# Side-chain substitutions in a nanobody against a Rhodospirillales dehydrogenase/reductase

The surface this nanobody covers is made mostly of loops, mixing small polar residues with arginines and hydrophobic side chains. It belongs to a short-chain dehydrogenase/reductase (SDR) from Rhodospirillales. None of these binders has been made or assayed, so structures and binding outcomes alike are predictions.

Target sequence: MKPVTSADGIVWITGASSGIGRALAEAHVAQGWRVAITARREAELRALAETHPSRIIVAPADVTDPDSVREAVNTITRDGPIARAILNAGTYERDTAETFTADRLRRQVELNLLGTARGLELVMPAMIARKRGQIALMSSLAGLAGLPGSVSYSATKAALIATAEALKFDLDRHGVAISAICPGFVKSPLTANNRFPMPFLMETDAAARAILRGLDAGRFLIAFPEGLARPLRILRLLPHAAFFPLVARFTGSRTPGRAEPDPES

Starting nanobody: QVKLQESGGGLVQPGGSLRLSCASSVPISRFIAMGWYRQAPGKQRELVAGINAFDFADYADSVKGRFTISRDDAKNTVFLQMNSLTTEDTAVYYCNAIKIDYGDESDYWGQGTQVTVSS

Backbone model:
């Protein structure tokens, strides 16, 4: 299966107004792609487009609104087929056993999982019909393993990995590639002036380059930085008796099931 | 929508302690990071302490070992415990929070609370 290139069409990026999504848009422009960018805030998309004249298609949408996503895809496909779709829109909310609610989970399911699915359902049929395309689902290292403080977030990001795995069996038969992208900590514009408290913090442009390398190589799992991704993937191969103490040590959390007296209520 | 309210500032003697609080109008669980900045007269605003969504905390070199940042999700509040204060810690202290929603980054600031360390 040959990787898609800019000659195959447009790259579509959701969640593209800032962070990794914006860096991905800029890196694809530098590679000669026509880039379609989608986010809710049209003014931010147009500001990005002005820095890259004639290279960027502005297609605003709210990924929780199926009609808006369909309209965005219709706008983009007037200019050519979508060859690569990077479905990156999502949200984060921290939860623990003490703060978990089904409503907090539902909000993350709506954005991270269903929001991604709405883009996926719009791009897959045309890619299958053309026997050509590439889809990337933005997951997280938190999707590779349940991590402390990320009950709902890990669940939604793990669901995206499972979705990509299941689809790969079908899409490979149609010449369409699929990847799961699992980033760790990435520097935001708001941390540019000072250190932020994150191990293995990665610049957004470095994260975008890692993603492009993985996509151009046709890798299924694109997990980074390696200093964090490799230990986590190795830990997932361990029995849970070893997994929980090591993850707790790495994240500064209490090891589940270790000797701490239960508070009797 | 999001409002941050600092409290706990005031006048304190050198060697004393203060605890700053930053209350949020929305669950602080929605922020990927929160932190404290300070600005002394005639100086640039600087990061003092930050805490991310996974409870990793980091500190400016000038406050390491003296200040502790913490969060209480049930109270929607981030705290800065400031010990062994010196006159160089005199500044307006600002709470900051960072949210990512739909891939969009937004930051929010409180109005600031004055900390004065003077004999």
């Amino acid at each position: 299966m040959k990787p898609v290139t800019s000659a195959d069409g447009i790259v579509w990026i959701t969640g593209a107004s800032s962070g990794i999504g914006r860096a991905l848009a800029e890196a694809h422009v530098a590679q000669g792609w026509r880039v379609a960018i989608t986010a809710r805030r049209e003014a931010e998309l147009r500001a990005l487009a002005e820095t890259h004249p004639s290279r960027i298609i502005v297609a605003p949408a709210d990924v929780t609104d199926p009609d808006s996503v369909r309209e965005a895809v219709n706008t983009i496909t007037r200019d050519g087929p979508i060859a690569r779709a990077i479905l990156n829109a999502g949200t984060y909310e921290r939860d623990t056993a003490e703060t978990f609610t089904a409503d907090r989970l539902r909000r993350q399911v709506e954005l991270n999982l269903l929001g991604t699915a709405r883009g996926l359902e719009l791009v897959m049929p045309a890619m299958i019909a053309r026997k050509r395309g590439q889809i990337a689902l933005m997951s997280s290292l938190a999707g590779l393993a349940g991590l402390p403080g990320s009950v709902s977030y890990s669940a939604t990001k793990a669901a995206l990995i499972a979705t990509a795995e299941a689809l790969k069996f079908d899409l490979d038969r149609h010449g369409v590639a699929i990847s799961a992208i699992c980033p760790g900590f990435v520097k935001s514009p708001l941390t540019a002036n000072n250190r932020f408290p994150m191990p293995f913090l990665m610049e957004t442009d470095a994260a975008a380059r890692a993603i492009l390398r993985g996509l151009d190589a046709g890798r299924f799992l694109i997990a980074f930085p390696e200093g964090l991704a490799r230990p986590l993937r190795i830990l997932r191969l361990l029995p849970h008796a070893a997994f929980f103490p090591l993850v707790a040590r790495f994240t500064g959390s209490r090891t589940p099931g270790r000797a701490e007296p239960d508070p009797e209520s | 929508q999001v409002k941050l309210q600092e409290s706990g500032g005031g006048l304190v003697q050198p060697g004393g302690s203060l605890r700053l609080s930053c209350a949020s109008s929305v669950p602080i669980s929605r922020f990927i990071a929160m932190g404290w900045y300070r600005q002394a007269p005639g100086k640039q605003r600087e990061l003092v302490a930050g805490i991310n969504a996974f409870d990793f905390a980091d500190y400016a070199d000038s406050v390491k070992g003296r200040f502790t940042i913490s969060r209480d999700d049930a109270k929607n509040t981030v705290f800065l415990q400031m010990n062994s204060l010196t006159t160089e810690d005199t500044a307006v202290y600002y709470c900051n929070a960072i949210k990512i929603d739909y891939g969009d980054e937004s930051d929010y600031w409180g109005q600031g609370t004055q900390v004065t360390v003077s004999s």

Numbering runs sequentially along each chain, without an antibody scheme. Each trial makes its substitutions in the parent sequence, meaning the best binder so far.

## Trial 1: Ala53Pro and Tyr102Asp

Q: Can you tell me whether Ala53Pro with Tyr102Asp improves or worsens predicted binding?

A: It worsens it. The variant has no reliable pose. In the parent, Ala53 makes a backbone hydrogen bond to target Arg94, while Tyr102 rests against target Arg40, Asp62, Thr64 and Leu111. Proline may distort CDR2, and aspartate trades a broad ring for a negative charge near Asp62. Either could be responsible.

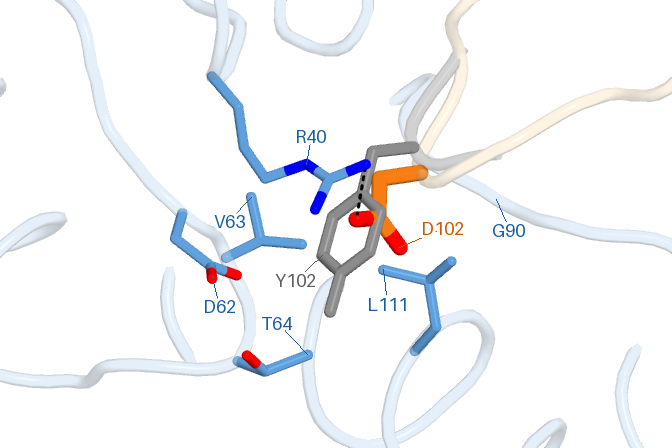
Tyr102Asp near target Arg40, Asp62 and Leu111, with the old side chain gray, the new one orange and target residues blue. Each close-up shows one of several predicted models, with close polar atoms joined by dashes; the text counts only contacts that most of the models share.

## Trial 2: Lys99His and Asp104Asn

Q: Assess whether Lys99His with Asp104Asn damages binding.

A: It does; predicted binding suffers, and the placement becomes uncertain. Binder Lys99 has no stable target contact, but Asp104 hydrogen-bonds to target Ser17 and forms a salt bridge with Arg41. Neutral asparagine cannot keep that bridge, a plausible cause, though His99 may contribute.

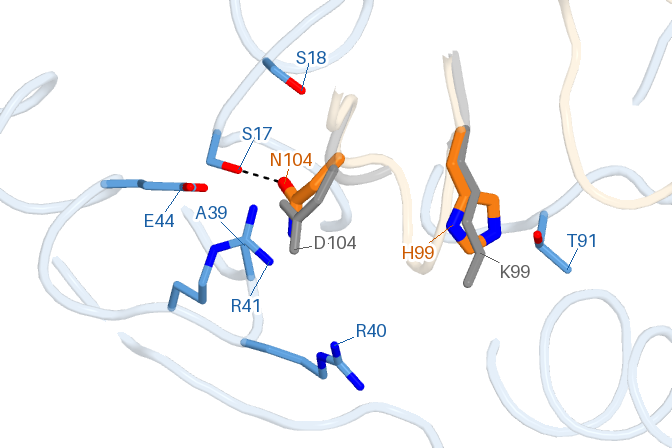
Asp104Asn and Lys99His with target Ser17, Arg41 and Thr91.

## Trial 3: Gly50Lys and Tyr59Arg

Q: So if I introduce Gly50Lys and Tyr59Arg, does binding go down?

A: Yes, it is predicted to drop, and no dependable pose emerges. Neither original residue consistently touches the target, so the contacts do not explain the loss.

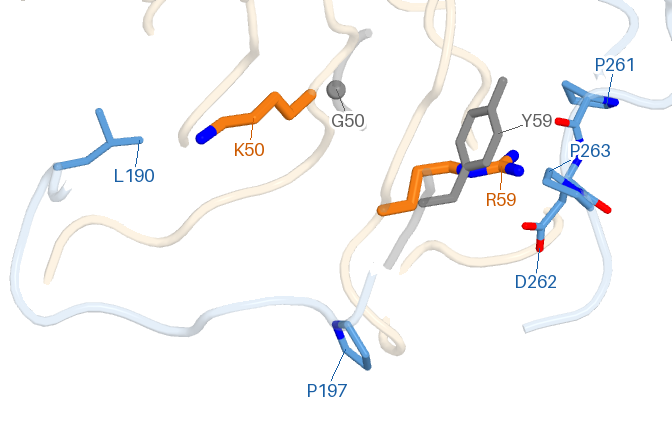
Tyr59Arg and Gly50Lys with target Leu190, Pro197 and Asp262.

## Trial 4: Gly103Gln and Ser106Phe

Q: True or false: the Gly103Gln, Ser106Phe variant would outperform the parent sequence.

A: False, it is expected to underperform, with its docking unresolved. Binder Gly103 makes backbone hydrogen bonds with target Ser18 and Gly90, so close an approach that glutamine may not fit. Phenylalanine also removes the hydroxyl with which Ser106 can bond to target Arg41.

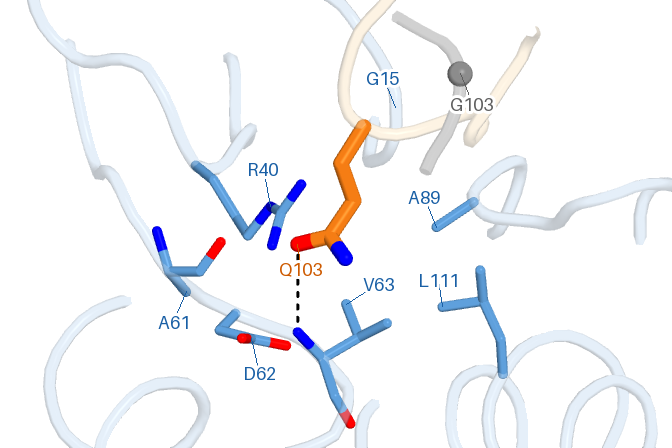
Gly103Gln with target Gly15, Arg40 and Ala89.

## Trial 5: Pro27Asn and Glu105Ser

Q: Can you tell me whether Pro27Asn with Glu105Ser improves or worsens binding?

A: Neither; the prediction looks neutral. Binder position 27 only grazes the target either way. Ser105 keeps the backbone hydrogen bond to target Ser18 and replaces glutamate's packing against Ser188 with a hydrogen bond, suggesting that this charge is dispensable.

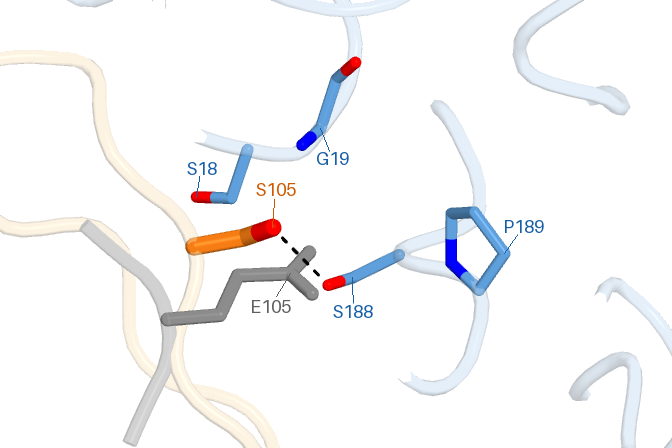
Glu105Ser with target Ser18 and Ser188.

## Trial 6: Ile100Trp and Asp104Glu

Q: Assess whether Ile100Trp with Asp104Glu damages binding.

A: It doesn't; predicted binding improves. Trp100 keeps isoleucine's backbone hydrogen bond to target Thr91 and spreads its rings over Gly90, Thr91, Tyr92 and Tyr153. Glu104, longer than aspartate, forms salt bridges with target Arg40 as well as Arg41. Added packing and better charge pairing could both help. This variant becomes the parent sequence.

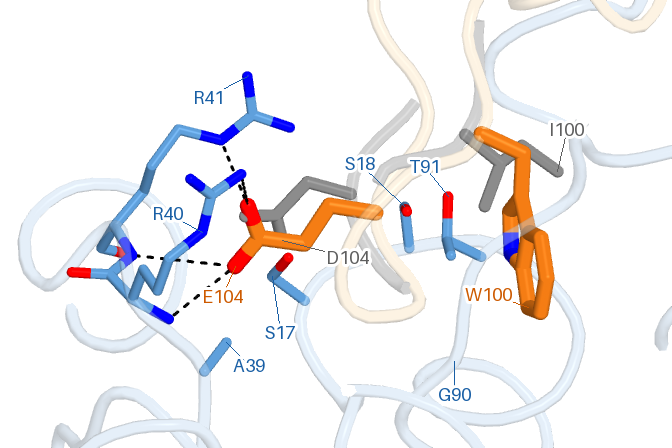
Asp104Glu and Ile100Trp with target Arg40, Arg41, Gly90 and Thr91.

## Trial 7: Gly103Ile and Ser106His

Q: So if I introduce Gly103Ile and Ser106His, does binding go down?

A: Yes, predicted binding drops sharply, leaving no trustworthy pose. Branched isoleucine may crowd the spot where binder Gly103 pairs with the backbone of target Gly90. Histidine may also disturb the hydrogen bond from position 106 to target Arg41.

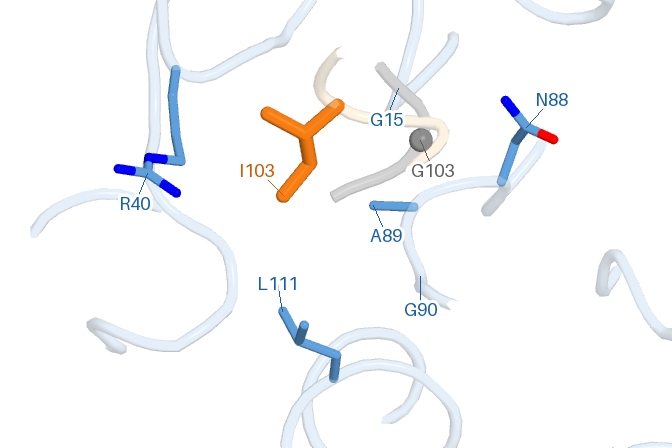
Gly103Ile with target Asn88, Ala89 and Gly90.

## Trial 8: Trp100Leu and Tyr102Asp

Q: True or false: the Trp100Leu, Tyr102Asp variant would outperform the parent sequence.

A: False, it is predicted to do far worse and cannot be placed reliably. Both aromatic side chains go at once: Trp100 from beside target Tyr92, and Tyr102 from between Arg40 and Leu111. Tyr102Asp also features in trial 1, which casts suspicion on it without isolating it.

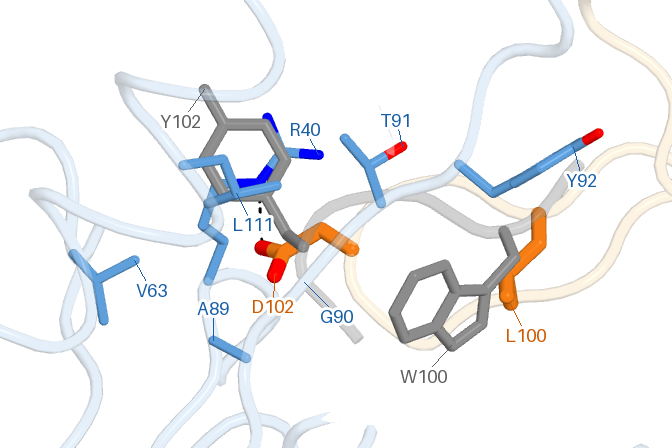
Tyr102Asp and Trp100Leu with target Arg40, Tyr92 and Leu111.

## Trial 9: Ile32Gly and Gly103Val

Q: Can you tell me whether Ile32Gly with Gly103Val improves or worsens predicted binding?

A: It worsens it greatly, and the binder finds no settled position. Glycine removes the side chain that Ile32 lays against target Tyr92. Valine, branched next to the backbone like isoleucine, may obstruct the approach to target Gly90.

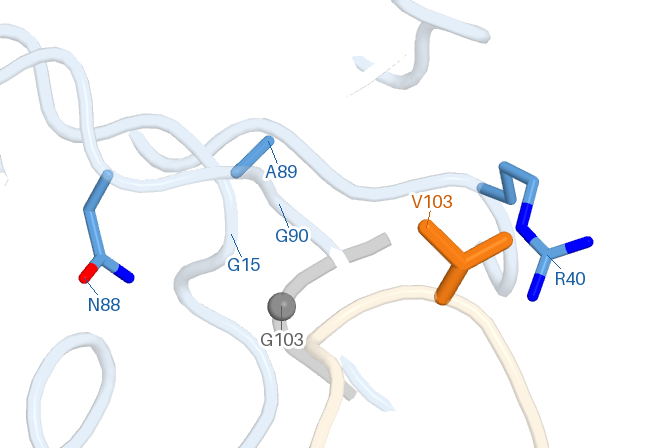
Gly103Val, with the variant laid onto the parent's pose, near target Asn88, Ala89 and Gly90.

## Trial 10: Asn52Phe and Gly103Ser

Q: Assess whether Asn52Phe with Gly103Ser damages binding.

A: It doesn't; computed binding improves. Ser103 keeps the backbone pairing with target Gly90, nestles against Asn88 and Ala89, and adds hydrogen bonds to Ser18 and the backbone of Asn88 and Gly90. A small hydroxyl seems to suit a space where glutamine, isoleucine and valine may be too bulky.

Phe52 loses asparagine's contact with target Met198 and gains no steady replacement. However, the pose shifts: binder Phe54 gains target Ala142, Leu147 and Ser150, while Ala53 loses its bond to Arg94. Neither substitution can take sole credit, and both enter the parent sequence.

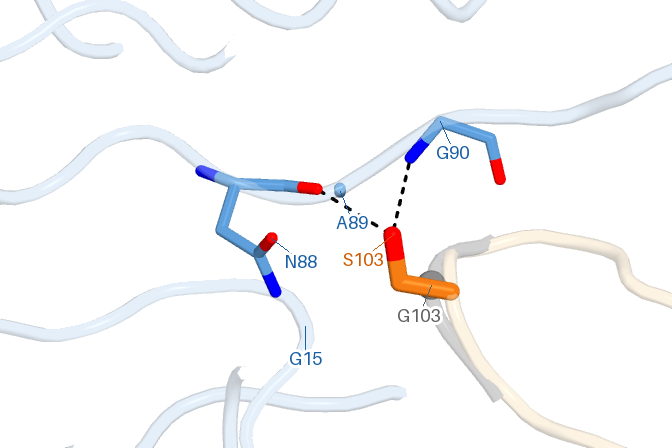
Gly103Ser with target Asn88, Ala89 and Gly90.

## Trial 11: Ile98Val and Glu105Phe

Q: So if I introduce Ile98Val and Glu105Phe, does binding go down?

A: No, it is predicted to hold steady. Val98 gains contact with target Pro189 and Leu190. Phe105 keeps the backbone bond to target Ser18 and leans on Gly19, Ser188 and Pro189. Binder Phe56 and Asp58 lose contacts, perhaps offsetting these gains. The parent is retained.

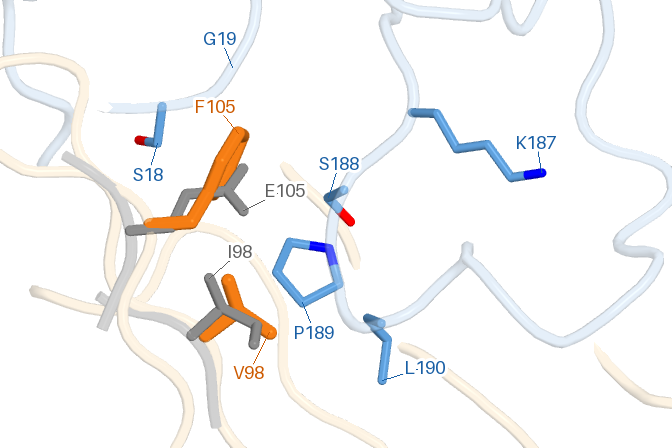
Glu105Phe and Ile98Val with target Ser188, Pro189 and Leu190.

## Trial 12: Asp101Trp and Ser106Gly

Q: True or false: the Asp101Trp, Ser106Gly variant would outperform the parent sequence.

A: False, it is expected to fall far short. Binder Asp101 hydrogen-bonds to target Thr91, whereas tryptophan loses that bond and only brushes residues such as Ile20 and Tyr153. The pose moves, and binder Phe54 and Phe56 lose contacts. Position 106 is marginal before and after, so the bulky Trp101 is the likelier cause.

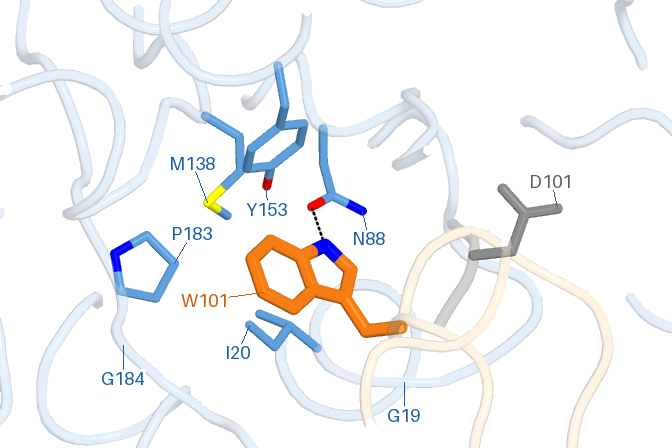
Asp101Trp, with the parent laid onto the new pose, near target Ile20, Asn88 and Tyr153.

## Trial 13: Tyr59Leu and Tyr102Ser

Q: Can you tell me whether Tyr59Leu with Tyr102Ser improves or worsens predicted binding?

A: It worsens it. Ser102 keeps the backbone pairing with target Gly90 but gives up tyrosine's packing against Arg40, Val63 and Leu111 and its hydrogen bonds to Asp62 and Thr64. Serine is probably too short to reach them. Binder position 59 hardly meets the target, though its substitution may still matter.

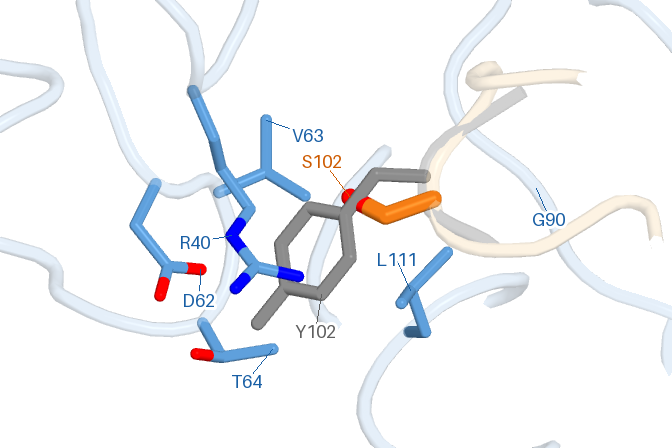
Tyr102Ser with target Arg40, Asp62, Thr64 and Leu111.

## Trial 14: Ser29Tyr and Phe56Leu

Q: Assess whether Ser29Tyr with Phe56Leu damages binding.

A: It doesn't; modelled binding is stable. Tyr29 keeps the backbone pairing with target Arg94 and swaps a hydrogen bond to Glu93 for one to Arg107. Leu56 contacts target Phe185, Thr251 and Arg254 in place of Met198, Thr255 and Pro256. These exchanges appear to balance, and the parent stays.

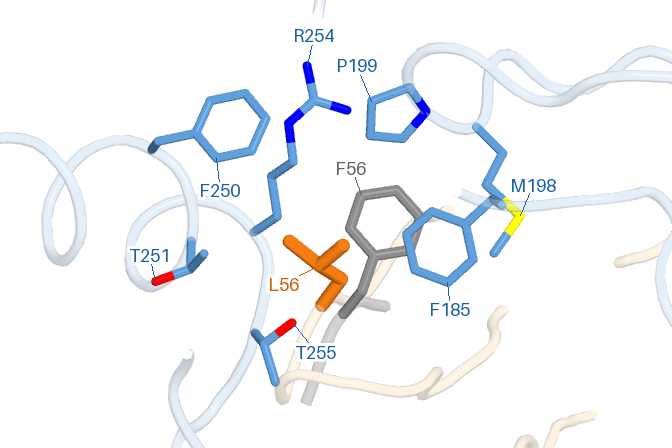
Phe56Leu with target Phe185, Met198, Thr251 and Thr255.

## Trial 15: Ala53Ser and Tyr59Trp

Q: So if I introduce Ala53Ser and Tyr59Trp, does binding go down?

A: Yes, the prediction is that it drops. Ser53 touches target Tyr92 as alanine does, and Trp59 gains contact with target Gly257. Binder Trp100 loses its backbone pairing with Tyr92, which may matter, but the local contacts offer no clear explanation.

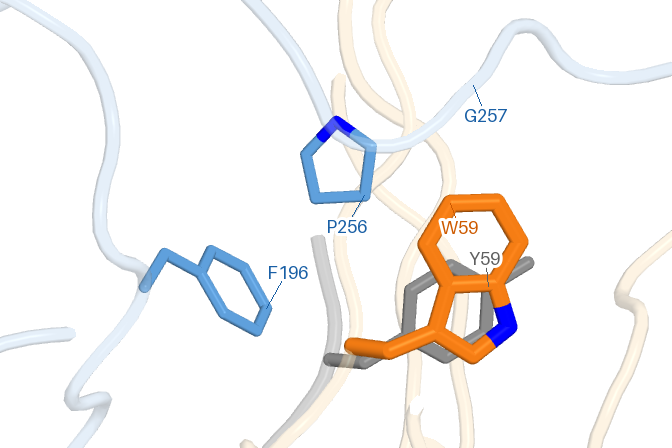
Tyr59Trp with target Phe196, Pro256 and Gly257.

## What this target wants from a binder

The best design comes from trial 10 and carries Asn52Phe, Ile100Trp, Gly103Ser and Asp104Glu. Its predicted binding is far better than the starting nanobody's, with moderate confidence in the modelled interface.

Final sequence: QVKLQESGGGLVQPGGSLRLSCASSVPISRFIAMGWYRQAPGKQRELVAGIFAFDFADYADSVKGRFTISRDDAKNTVFLQMNSLTTEDTAVYYCNAIKWDYSEESDYWGQGTQVTVSS

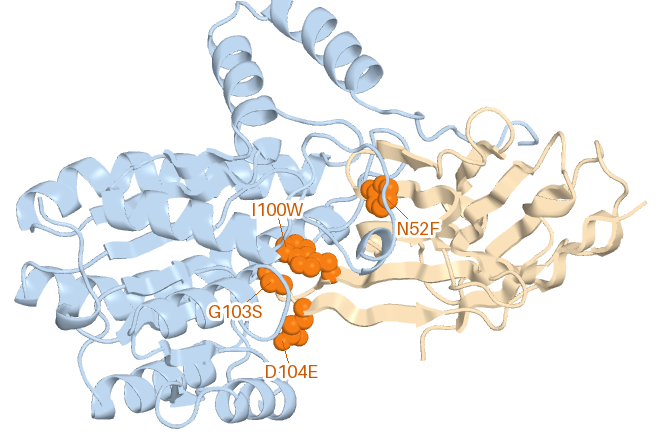
The final complex, with the target pale blue, the binder pale orange and side chains that differ from the start as orange spheres.

The predictions favor an interface carried by binder positions 100 to 104 in CDR3. They favor a large aromatic at 100 against target Gly90 to Tyr92, aspartate at 101 bonding to Thr91, and tyrosine at 102 reaching Asp62, Thr64 and Leu111. Position 103 suits a small serine beside target Asn88 to Gly90, and 104 a glutamate pairing with Arg40 and Arg41.

In support, binder Ile32 and Ala53 touch target Tyr92, Phe54 lies against Leu147, Tyr153 and Phe185, and Asp55 and Asp73 pair with Arg94. Binder positions 27, 29, 56, 98 and 105 appear tolerant of the changes tried.

Because every substitution comes paired with another, the cautions are inferences. The predictions favor leaving Gly50 and Tyr59 alone, and avoiding bulk at 101 or 103, a small side chain at 102, and loss of the negative charge at 104.